# Shaping an antibody against HPr

Just past the end of a helix in the phosphocarrier protein HPr from Aquisphaera sits a phenylalanine, its aromatic ring offering a very different chemistry from the arginine next door. HPr was the target for an antibody Fv made of heavy chain (HC) and light chain (LC) variable domains. All structures and binding effects described here were computed, and none was measured.

Target sequence: METRVDADAECPAPVARREVTIVNAYGLHMRPSTRFVKLAGTFRSDVWVDFRGARANGKSLLEMTCLGAEHGTSLEIEAKGPDAEQAVAALAELVAAGFHMDDENS

Starting Fv: VH: QVQLQQPGAELVKPGTSMKLSCKASGYTNKYYLMHWVKQRPGQGLEWIGMIFPLVDNIKYNENFKSKATLTVDKSSSTAYMQFSSLTSEDSAVYYCVRLEIDLDLSPNRIEYWGQGTTLTVSS VL: DIVLTQSPASLAVSLGQRATISCRASESVSDELDDHMHWYQQKPGQPPKLLIFRASKLQSGIPVRFSGSGSRTDFTLTINPVEADDVATYYCHQDLSDPPTFGSGTKLEIK

Residues are numbered sequentially along each chain, without an antibody numbering scheme. Each step mutated the parent sequence, meaning the best design so far, and was compared with it. The starting Fv had no reliable modeled position on HPr.

## The heavy chain loops

The first step was HC Ile101Arg in CDR-H3. Modeling suggested that, upon this mutation, the binder lost affinity for the target. A branched hydrocarbon had become a long, positively charged side chain, but neither version docked convincingly, so no contact could be blamed. The isoleucine stayed.

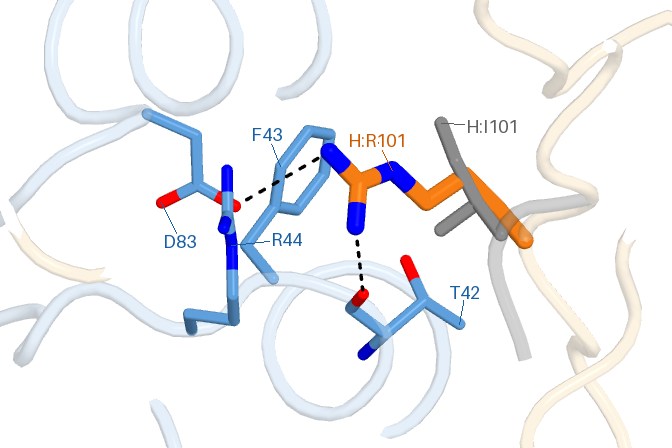
HC Ile101Arg near target Thr42, Phe43, Arg44 and Asp83, with the old binder laid onto the new pose, the old side chain gray, the new one orange and target residues blue. The close-ups each come from a single predicted structure, whose polar contacts are dashed; some don't hold up in repeat predictions, and the text doesn't count them.

Once HC Tyr31Trp in CDR-H1 and HC Asn57Val in CDR-H2 were introduced together, the predicted interaction weakened. One enlarged an aromatic ring and the other replaced a polar amide with a small nonpolar branch. The pose remained uncertain and their effects could not be separated. Both were dropped.

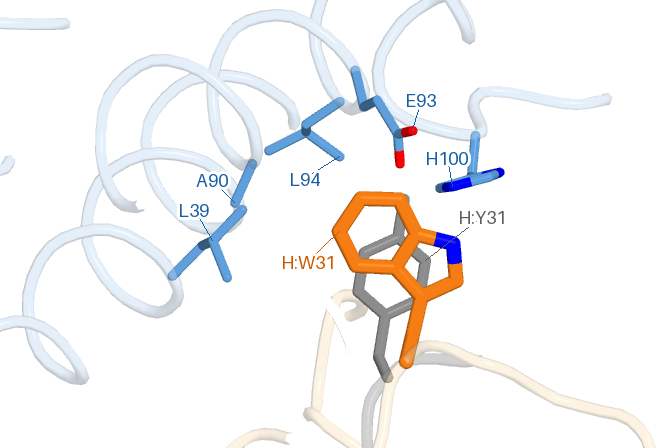
HC Tyr31Trp with target Leu39, Ala90, Glu93, Leu94 and His100.

When HC Leu103Asp was introduced into CDR-H3, predicted binding was weakened. Aspartate is costly to bury and offers little nonpolar surface, although no dependable pose showed whether that mattered here. It was discarded.

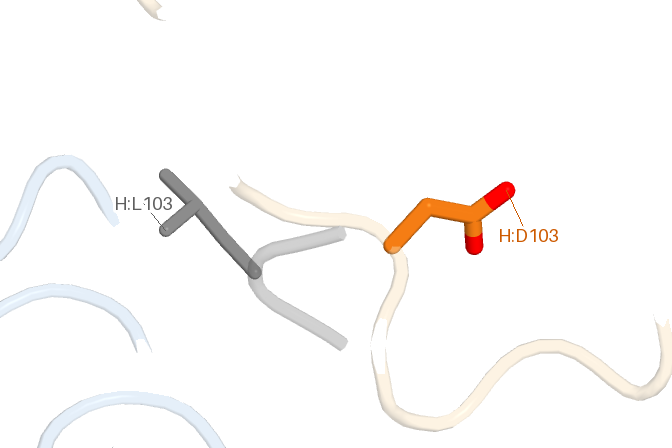
HC Leu103Asp, with the old binder laid onto the new pose and no target residue near enough to draw.

Modeling suggested that the binder also lost affinity upon HC Leu103Glu. Placing the negative charge one carbon farther out did not settle the pose, and leucine was retained.

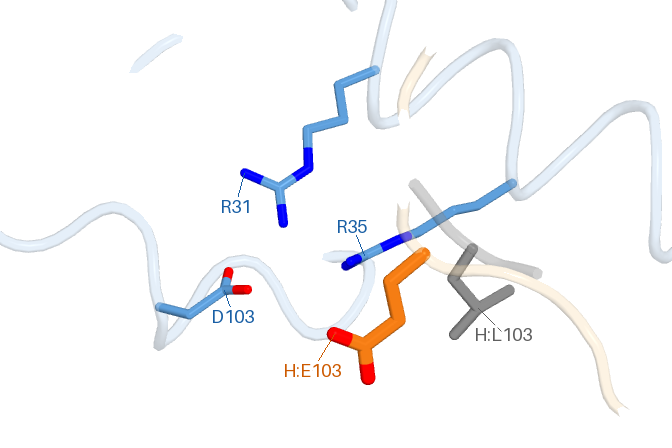
HC Leu103Glu near target Arg31, Arg35 and Asp103, with the old binder laid onto the new pose.

Once HC Phe52Trp was introduced into CDR-H2, the modeled interaction weakened. Tryptophan needs more room than phenylalanine, but with the docking unresolved, crowding was only a guess. Phenylalanine stayed.

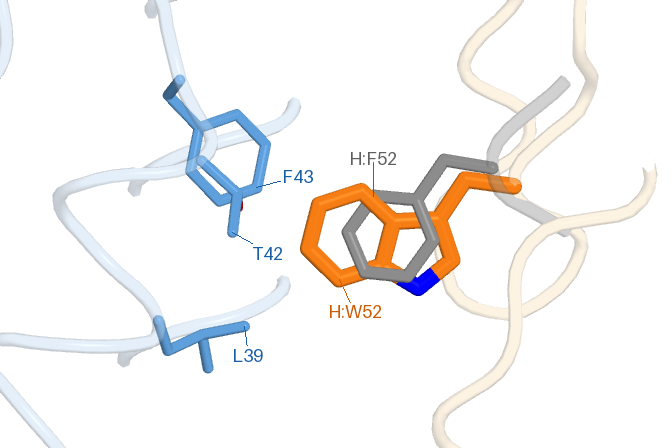
HC Phe52Trp with target Leu39, Thr42 and Phe43.

When HC Asn57Lys was introduced, predicted binding was left essentially unchanged. The added length and positive charge brought no reliable pose, so the parent sequence was kept.

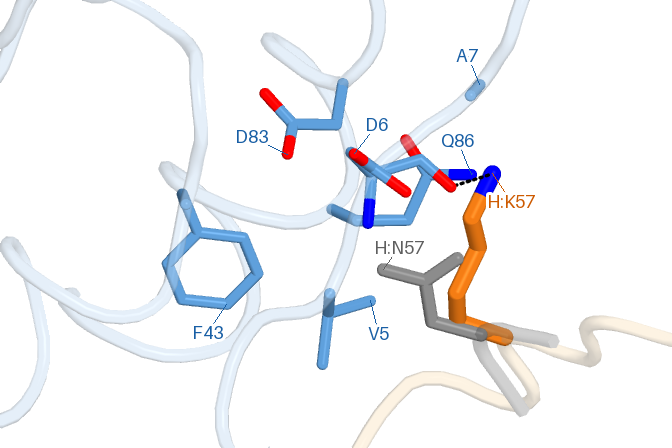
HC Asn57Lys with nearby target residues, including Phe43, Asp83 and Gln86.

Upon HC Tyr31Arg, modeling suggested that the binder lost affinity. A flexible cation had replaced the aromatic ring, with no trustworthy contacts to explain the result, and the mutation was set aside.

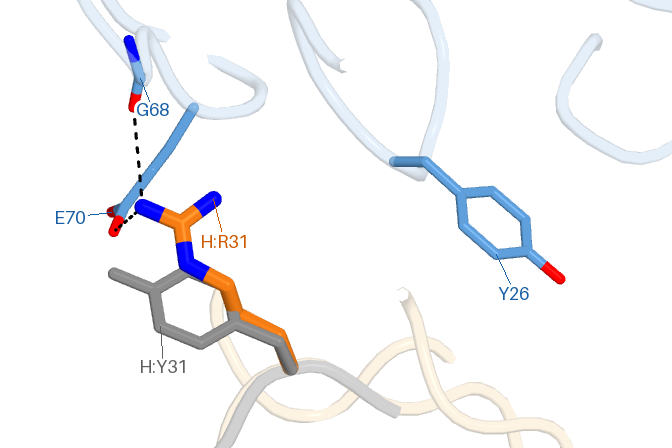
HC Tyr31Arg near target Tyr26, Gly68 and Glu70, with the old binder laid onto the new pose.

Once HC Val55Arg was introduced into CDR-H2, the computed interaction weakened. Arginine is far larger and more polar than valine, and the uncertain pose could not show which difference counted. Valine remained.

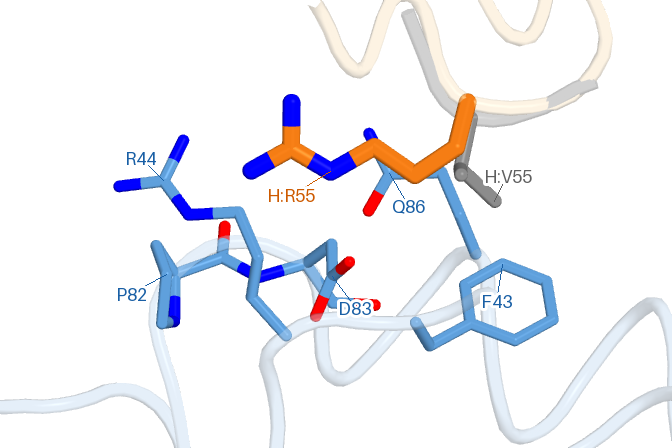
HC Val55Arg near target Phe43, Arg44, Asp83 and Gln86, with the old binder laid onto the new pose.

When HC Tyr31Leu was introduced, predicted binding was weakened, again without a settled pose, and it was dropped. Leucine and arginine had now each fared worse than tyrosine, hinting that its ring, its hydroxyl or both were useful.

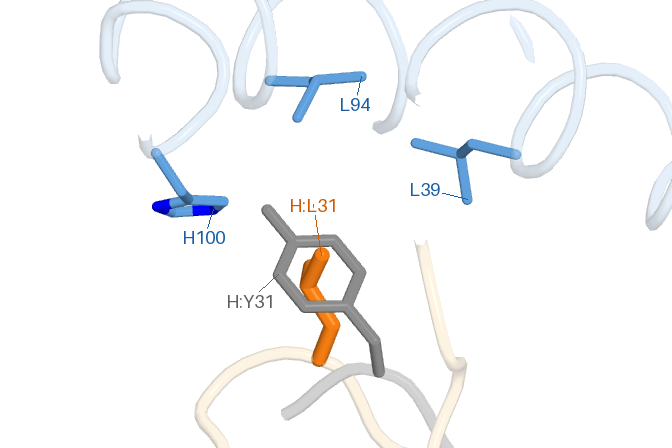
HC Tyr31Leu with target Leu39, Leu94 and His100.

Modeling suggested that, upon HC Leu54Ile in CDR-H2, the binder lost affinity. These isomers differ only in where they branch, and no reliable contacts accounted for the preference. The starting Fv was still the parent sequence.

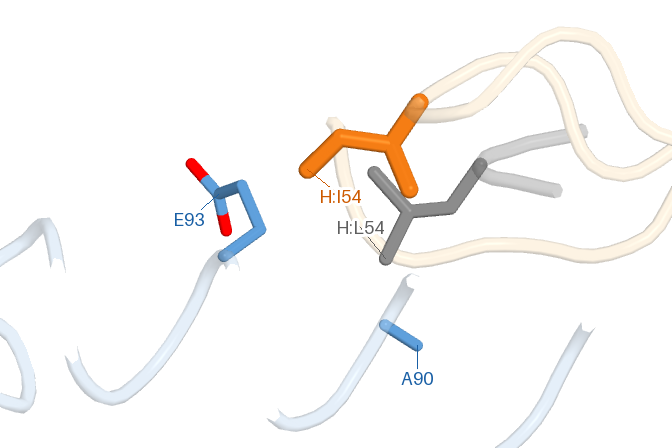
HC Leu54Ile with target Ala90 and Glu93.

## CDR-H3 and the helix bearing target Lys38

Once HC Asp102Gln was introduced, the predicted interaction strengthened greatly, and this variant became the parent sequence. The Fv now had a credible pose, yet the glutamine itself only grazed target Lys38. So slight a contact did not explain so large a gain, especially as an acid would normally suit a neighboring lysine. The neutral amide may have acted indirectly, by changing how the loop sat against the helix.

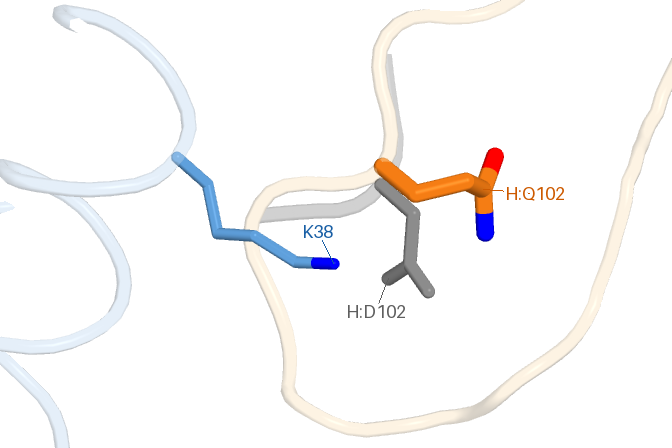
HC Asp102Gln with target Lys38.

When HC Leu105Phe was introduced into this new parent sequence, predicted binding was left essentially unchanged. The leucine had rested against target Thr34, whereas the phenylalanine found no lasting partner. That contact therefore seemed to contribute little, and with nothing gained, leucine stayed.

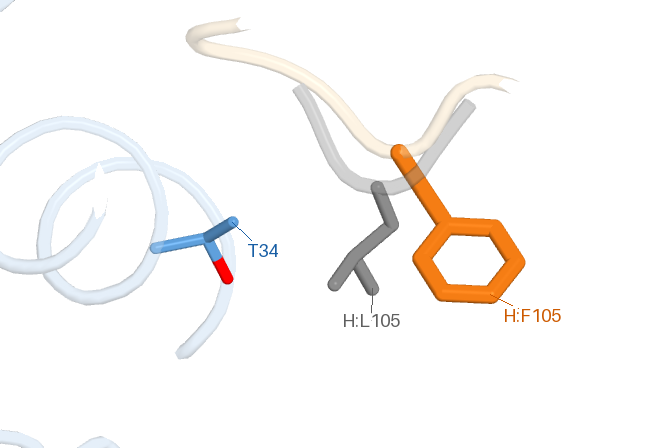
HC Leu105Phe with target Thr34.

## Around target Phe43 and Arg44

Modeling suggested that, upon HC Asn57Leu, the binder gained affinity, and the mutation was carried forward. The asparagine had lain against target Phe43 and Gln86 and formed a hydrogen bond with Asp83. Leucine gave up that bond and packed against all of these residues. Its nonpolar surface probably suited the Phe43 ring better than an amide did. The earlier lysine and valine were weak tests of this idea, since both lacked a settled pose and valine came with a second mutation.

Contacts shifted elsewhere too. HC Asp104 lost its salt bridge to target Arg35 and gained a backbone hydrogen bond with Lys38, while LC Leu96 gained one with target Arg44.

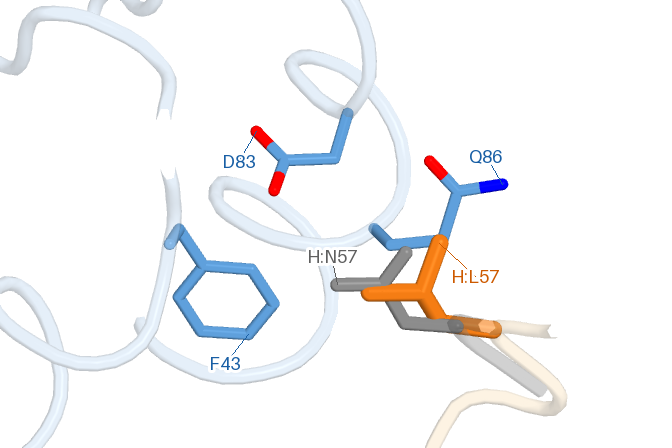
HC Asn57Leu with target Phe43, Asp83 and Gln86.

Once HC Leu99Glu in CDR-H3 and LC Leu96Phe in CDR-L3 were introduced together, the modeled interaction strengthened, and both joined the parent sequence. HC position 99 had no steady contact with HPr before or after. LC position 96 kept its hydrogen bond to target Arg44, which ran through the backbone and needed no particular side chain. Meanwhile, HC Asp104 exchanged its bond with target Lys38 for a restored salt bridge to Arg35. An indirect adjustment of the loops was plausible, but neither mutation could be credited alone.

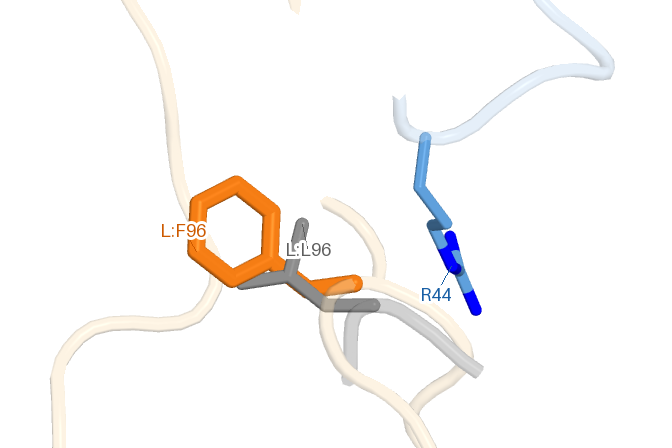
LC Leu96Phe with target Arg44.

## The CDR3 loops along target Leu39 and Arg44

When HC Leu103Val was introduced, predicted binding was sharply weakened, and the mutation was rejected. The leucine had packed against target Arg35 and Leu39. Valine, shorter by a carbon, held no steady contact, and HC Leu105 lost touch with target Thr34 as well. Being nonpolar was apparently not enough: this position seemed to need leucine's reach to hold the loop on the helix.

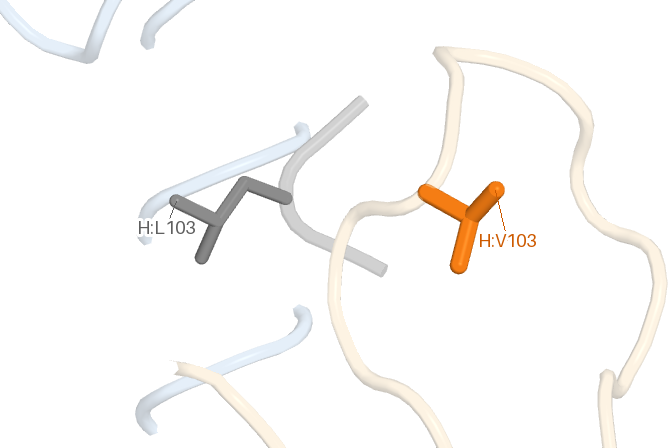
HC Leu103Val, with the old binder laid onto the new pose and no target residue near enough to draw.

Modeling suggested that, upon HC Ile101Val together with LC Asp98Tyr in CDR-L3, the binder lost affinity. Neither was kept. The valine still packed against target Leu39 and Thr42, as isoleucine had. The tyrosine stayed against target Arg44, touched Pro82 and formed a hydrogen bond with Asp83, but it could not preserve the aspartate's salt bridge to Arg44.

Nearby, LC Phe96 lost its backbone bond to target Arg44. HC Lys59 moved away from that arginine's like charge, but traded its salt bridge with target Asp83 for a hydrogen bond to the Pro82 backbone. LC Leu33 gained contacts with target Lys59 and Ser60. The broken charge pairs may have outweighed these additions, though a cost from the smaller valine could not be excluded.

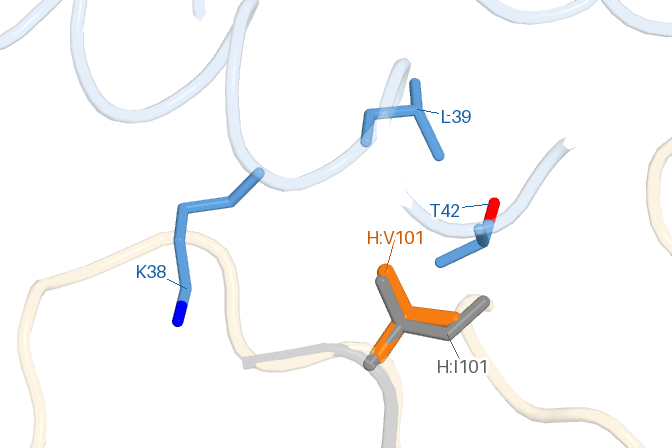
HC Ile101Val with target Lys38, Leu39 and Thr42.

Once HC Leu103Glu was introduced, this time into the current parent sequence, the predicted interaction weakened greatly, and it was discarded. Leucine's packing against target Arg35 and Leu39 gave way to a complex with no reliable pose. An acid might look attractive beside an arginine, but here it would also face the hydrophobic Leu39. Taken together, aspartate, glutamate and valine suggested that this position needed both length and nonpolar character.

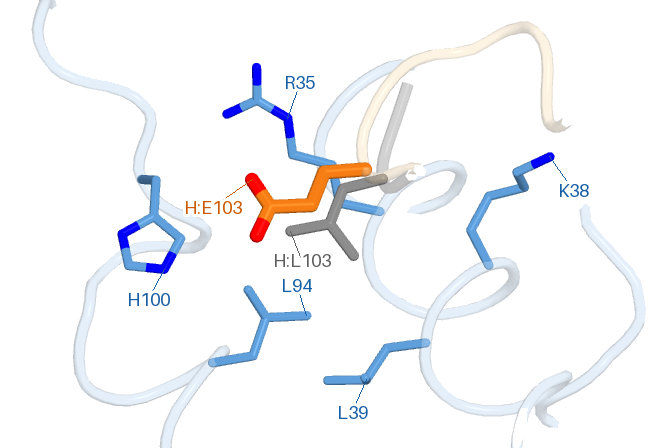
HC Leu103Glu near target Arg35, Lys38, Leu39, Leu94 and His100, with the variant laid onto the earlier design's pose.

## The assembled interface

The best design carried HC Asn57Leu, HC Leu99Glu, HC Asp102Gln and LC Leu96Phe. It was predicted to bind far better than the starting Fv, with a confidently modeled interface.

Final Fv: VH: QVQLQQPGAELVKPGTSMKLSCKASGYTNKYYLMHWVKQRPGQGLEWIGMIFPLVDLIKYNENFKSKATLTVDKSSSTAYMQFSSLTSEDSAVYYCVREEIQLDLSPNRIEYWGQGTTLTVSS VL: DIVLTQSPASLAVSLGQRATISCRASESVSDELDDHMHWYQQKPGQPPKLLIFRASKLQSGIPVRFSGSGSRTDFTLTINPVEADDVATYYCHQDFSDPPTFGSGTKLEIK

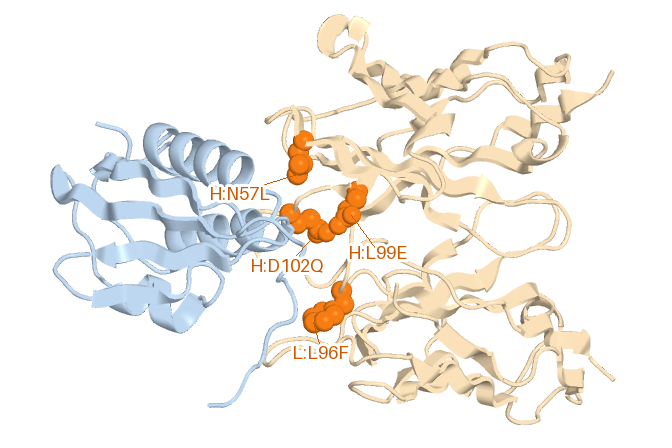
The whole final complex, with HPr pale blue, the Fv pale orange and the side chains that differ from the start shown as orange spheres.

## What HPr wants from a binder

The predictions favored a nonpolar core over target Leu39 and Phe43. HC Tyr31, Phe52, Ile101 and Leu103 surrounded Leu39, and the tyrosine also formed a hydrogen bond with target His100. HC Phe52, Val55 and Leu57 covered Phe43, with the valine also lying against target Gln86, Ala89 and Ala90. The clearest preferences were for leucine at HC 57 and 103 and for glutamine over aspartate at HC 102, the last apparently for indirect reasons.

Around that core, the favored design paired opposite charges: HC Lys30 with target Glu93, HC Lys59 with target Asp83, HC Asp104 with target Arg35, and LC Asp98 with target Arg44. LC Asp95 and Phe96 also held that arginine through backbone hydrogen bonds. Like charges remained close between HC Lys59 and target Arg44, and between LC Arg54 and target Lys38, but neither binder position was varied.

The predictions argued most strongly against shortening HC Leu103 or making it acidic. More tentatively, they disfavored arginine at HC 31, 55 or 101, a larger ring at HC 52, and giving up the acid that faced target Arg44.